Interviewer: We have two sequences.

The target, a YggS family pyridoxal phosphate-dependent enzyme from Gammaproteobacteria: MSKIVEFFDVIQSVDKLSVAEKISATAKEIGKCQRIYIQINIGNEPQKSGVPPSEFEDLYLIVKNMENIHIEGIMCIPPNEKDVSHYFLQMKELASKVGSEQLSMGMSHDYELALHYGATIVRVGSFIFGERSG

The starting design, a 77-residue minibinder: GPVTAATFARQRFRLPPGARVRFLREGRLLLTVPDSYSIAEIRRARDEVFRKLRRHRVDLLIVVVVPETPEVRAARQ

Where do they meet?

Designer: Binder strand 3 pairs with the target's strand I121 to V124, with backbone hydrogen bonds from binder L61, V63 and V65 to target V124, V122 and T120, respectively. Binder helix 2 rests against target Y111, E112, L115 and V124. All structures and binding changes here are computed, with no measurement to confirm them.

Interviewer: The first step is L61Y, in strand 3.

Designer: It is a much poorer predicted binder. L61 packs against target V124, while the tyrosine variant has no reliable placement. The ring may be too bulky there. The starting design remains the reference, our best so far.

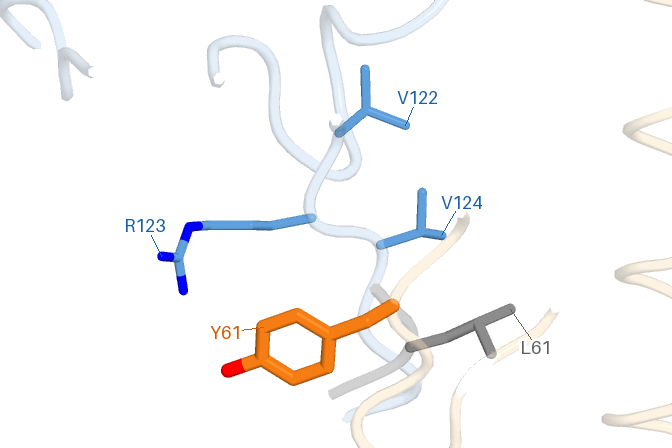
L61Y on the earlier design's pose beside target V122, R123 and V124, with the old side chain gray, the new one orange and target residues blue. These views use one predicted model apiece and draw its polar contacts as dashes; the text counts only contacts that most of the models share.

Interviewer: What about R25A with V65R?

Designer: The pair is predicted to stabilize the complex greatly and becomes the reference. The pose shifts. Position 25, in strand 1, makes no lasting contact either way. R65 keeps valine's contacts with target T120, adds packing on L115 and hydrogen-bonds to the L115 and A119 backbone. Arginine's reach and hydrogen-bond donors plausibly suit that spot, though neither substitution is tested alone.

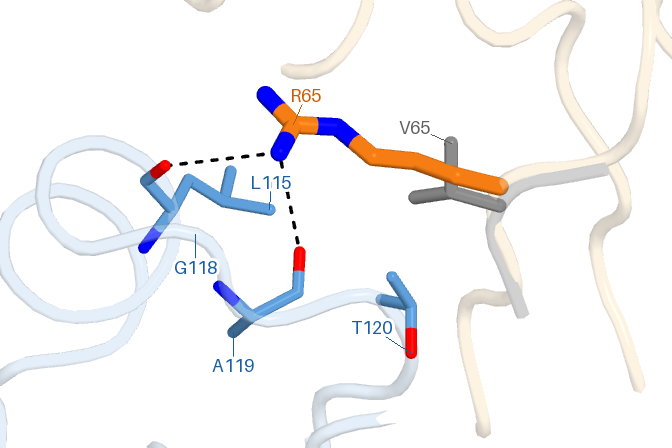
V65R with target L115, G118, A119 and T120.

Interviewer: And I62L with V63Y, both in strand 3?

Designer: They underperform badly in silico. I62 only grazes target I121 and V122, while V63 pairs and packs with V122. The variant has no dependable pose. Tyrosine may crowd the strand pairing, but leucine could contribute too.

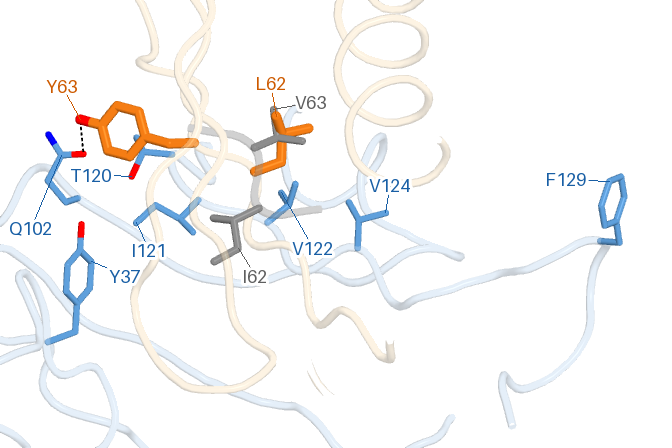
V63Y and I62L near target T120, I121, V122 and V124.

Interviewer: F50Y in helix 2, together with L60I?

Designer: That makes a far poorer predicted binder. Y50 still packs on target V124, but position 60 trades packing on target R123 for a backbone bond to V124, replacing binder L61. Binder I62 likewise takes over target V122 from V63. The strand seems to slip by one residue.

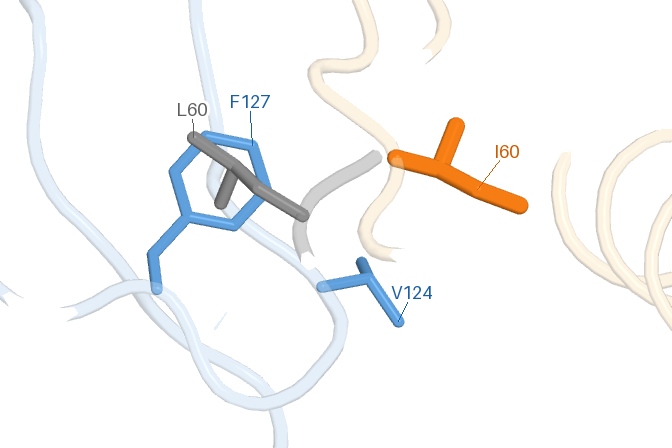
L60I with target V124 and F127, the old binder laid onto the new pose.

Interviewer: How do R46Y and V58T fare?

Designer: They are predicted to destabilize the complex severely. R46, in helix 2, packs against and hydrogen-bonds to target Y111, and the backbone of loop residue V58 bonds to target S126. No trustworthy pose emerges for the variant, so I cannot separate their effects.

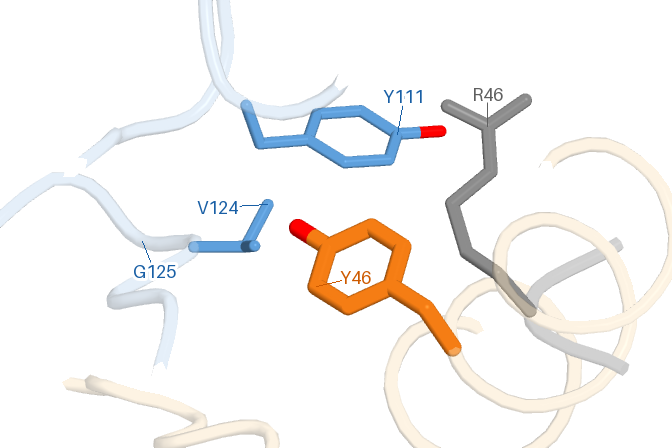
R46Y with target Y111, V124 and G125.

Interviewer: Y37L, in a binder loop?

Designer: It outperforms the reference in silico and replaces it. Neither side chain touches the target consistently. Elsewhere, binder R22 and V64 gain packing on target V5 and I4, respectively, while binder R46 loses its hydrogen bond to target Y111. Any effect seems indirect, and the local contacts don't explain it.

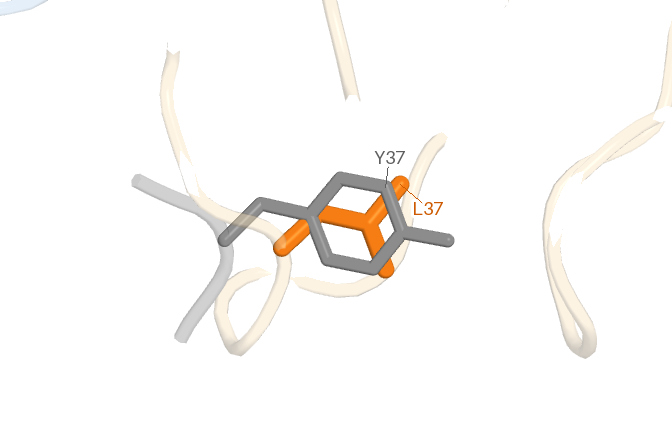
Y37L, with no target residue close enough to draw.

Interviewer: What happens with L60A and V63I?

Designer: Predicted binding is about the same, so the reference stays. Position 60 exchanges packing on target R123 and I128 for F127, and I63 keeps valine's contacts with target V122. Binder I62 picks up target R123, but the new contacts with target V5 and I4 disappear. Gains and losses may cancel.

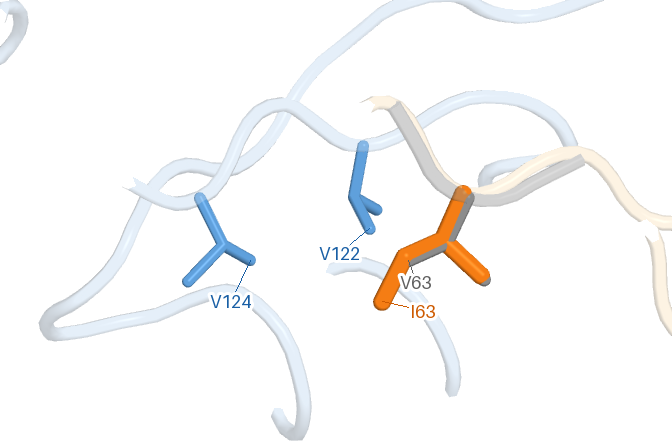
V63I with target V122 and V124.

Interviewer: F13Y with V58L, both in loops?

Designer: This variant underperforms by a wide margin in silico. Position 13 has no stable contact before or after. V58 merely brushes target G125, whereas L58 forms a backbone bond with target S126. The strand slips again, pairing binder L60 with target V124 and binder I62 with target V122.

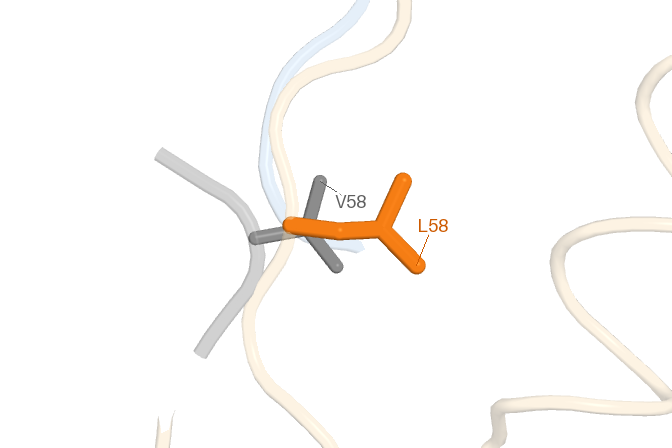
V58L, with no target residue within drawing range.

Interviewer: And S36T with F50L?

Designer: The result is a much poorer predicted binder, with no convincing pose. Loop residue S36 has no regular target contact, while F50 packs on target V124. Losing the ring may matter, but this step cannot isolate that.

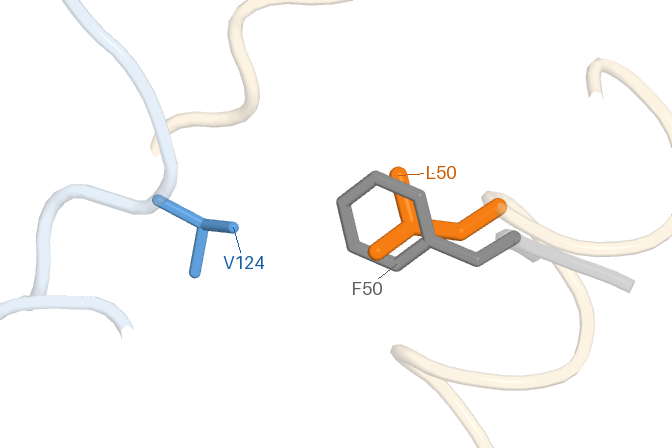
F50L beside target V124.

Interviewer: What does L60A do alone?

Designer: It is predicted to destabilize the complex sharply. Leucine's packing on target R123 and I128 is removed, and the binder's placement becomes uncertain. Since the same alanine is tolerated alongside V63I, the larger I63 may compensate for it.

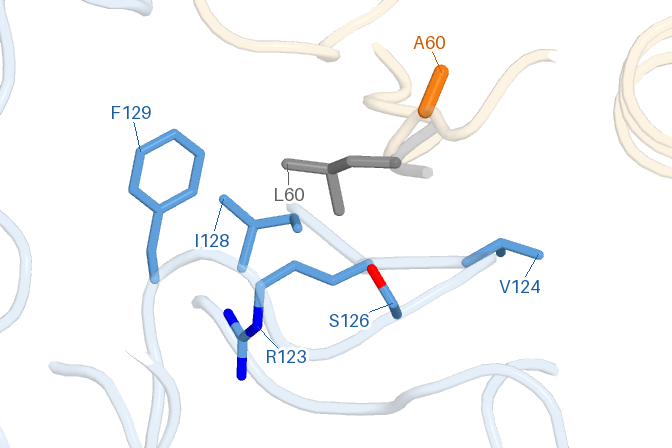
L60A on the earlier design's pose, near target R123, V124 and I128.

Interviewer: And V58L alone?

Designer: It too is a far poorer predicted binder. The light touch on target G125 gives way to the S126 backbone bond, the strand slips, and binder L60 loses target R123. So F13Y isn't needed for that shift, and the added hydrogen bond apparently cannot pay for it.

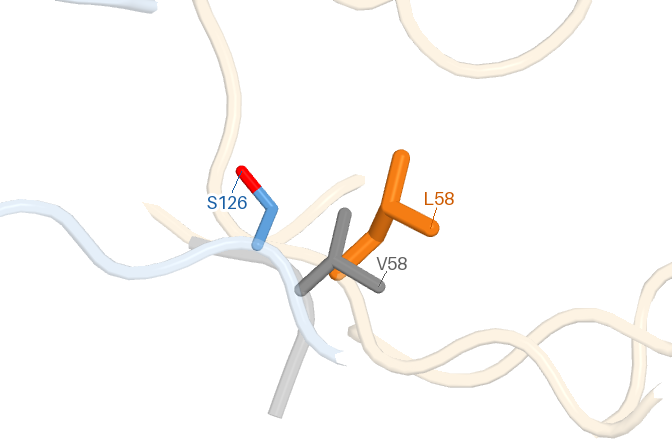
V58L beside target S126.

Interviewer: I62G with V66I, in strand 3?

Designer: Together they heavily underperform in silico, and no reliable pose remains. In the reference, I62 packs on target F7 and V66 on target I4. Glycine removes a side chain and loosens strands, making it the likelier cause, though V66I isn't cleared.

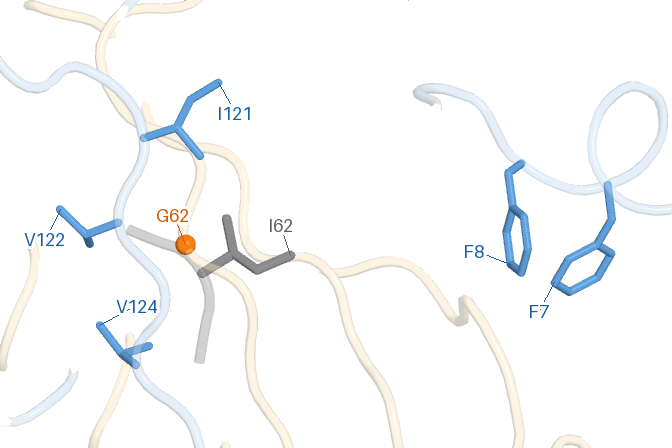
I62G with target F7, F8, I121 and V122.

Interviewer: What about L61M?

Designer: Methionine is predicted to destabilize the complex considerably. The pose moves, and position 61 packs on target I121 instead of pairing and packing with V124. Binder R46 regains its bond to target Y111, but binder L60 and I62 lose target R123 and F7. With tyrosine also disfavored, leucine's shape seems to matter beyond being hydrophobic.

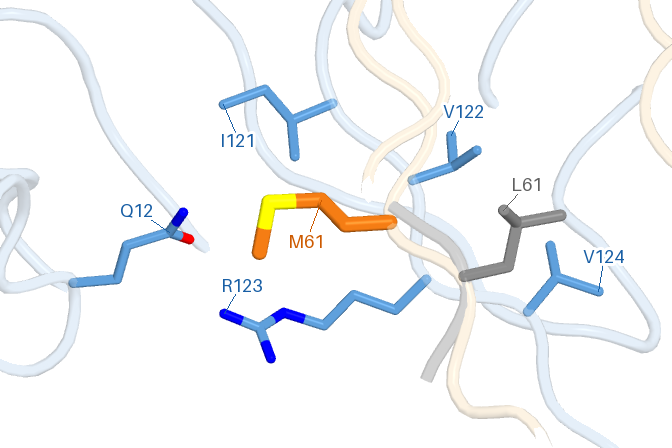
L61M with target I121, V122, R123 and V124.

Interviewer: F50L by itself?

Designer: It is a poorer predicted binder, though less drastically than with S36T. L50 packs on target F129 instead of V124, and binder R22 and V64 lose target V5 and I4. Phenylalanine's larger ring probably reaches V124 more easily.

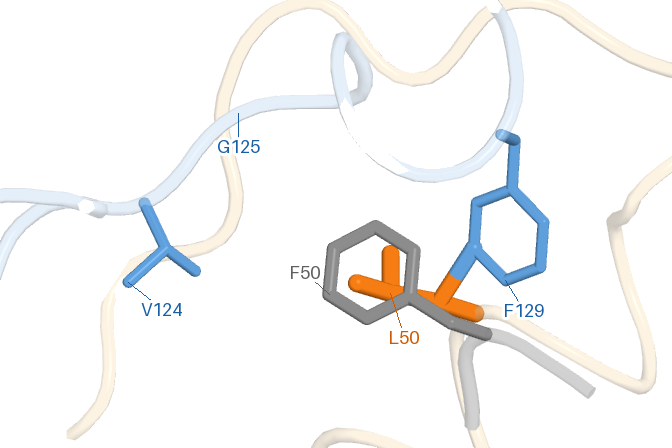
F50L with target V124, G125 and F129.

Interviewer: And L60K?

Designer: Lysine underperforms in silico. It only skims target V124 and G125, where leucine packs on R123 and I128, and binder R22 loses target V5. A positive charge probably sits poorly near the target's arginine.

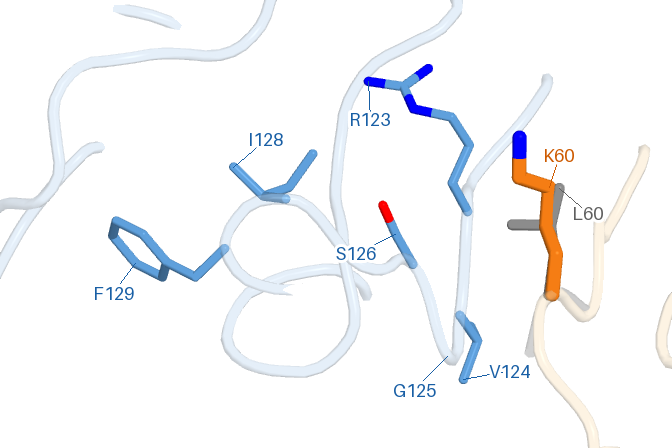
L60K with target R123, V124, G125 and I128.

Interviewer: R28E, in strand 2?

Designer: That is predicted to destabilize the complex greatly, leaving the pose unresolved. R28 hardly touches target F8, so contacts don't explain it. Reversing the charge might disturb the binder itself or repel acidic target residues.

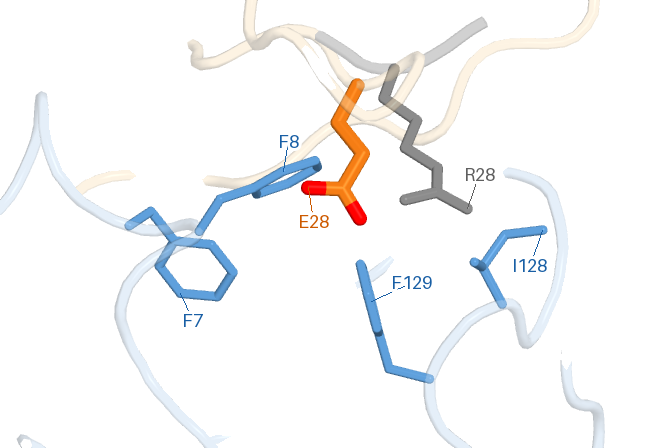
R28E on the earlier design's pose, near target F7, F8, I128 and F129.

Interviewer: Which design comes out best?

Designer: The one carrying R25A, Y37L and V65R. It is a far better predicted binder than the start, with a confidently modelled interface.

Its sequence: GPVTAATFARQRFRLPPGARVRFLAEGRLLLTVPDSLSIAEIRRARDEVFRKLRRHRVDLLIVVRVPETPEVRAARQ

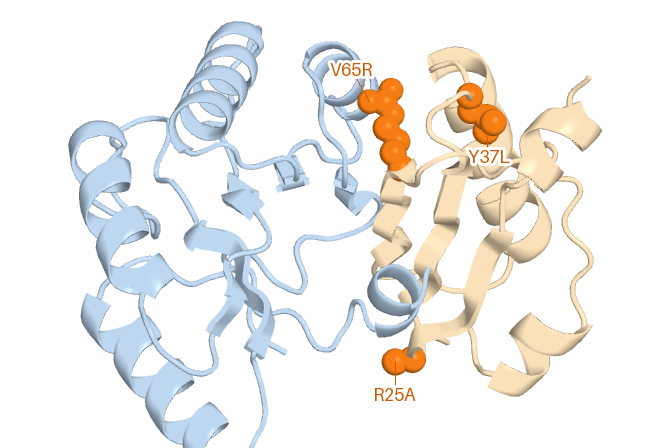
The whole final complex, target pale blue and binder pale orange, with side chains that differ from the start as orange spheres.

Interviewer: So what does this target want?

Designer: The predictions favor a binder strand held in register, with leucine at 61 against target V124, valine or perhaps isoleucine at 63 against target V122, and arginine at 65 reaching the target's L115 and A119 backbone. Aliphatic side chains at binder 60, 62, 64 and 66 cover target R123, I128, F7, I121 and I4.

In helix 2, the favored design keeps phenylalanine at 50 on target V124 and arginine at 46 on target Y111. Binder I39 and I42 pack on target L115, and binder R43 forms a salt bridge with target E112, though no step tests those residues. Away from the contacts, leucine is preferred to tyrosine at binder 37.

The predictions argue against tyrosine or methionine at binder 61, leucine at 50 or 58, lysine or uncompensated alanine at 60, glutamate at 28 and, less certainly, glycine at 62 or tyrosine at 63. They also disfavor slipping the strand, even when that creates new hydrogen bonds.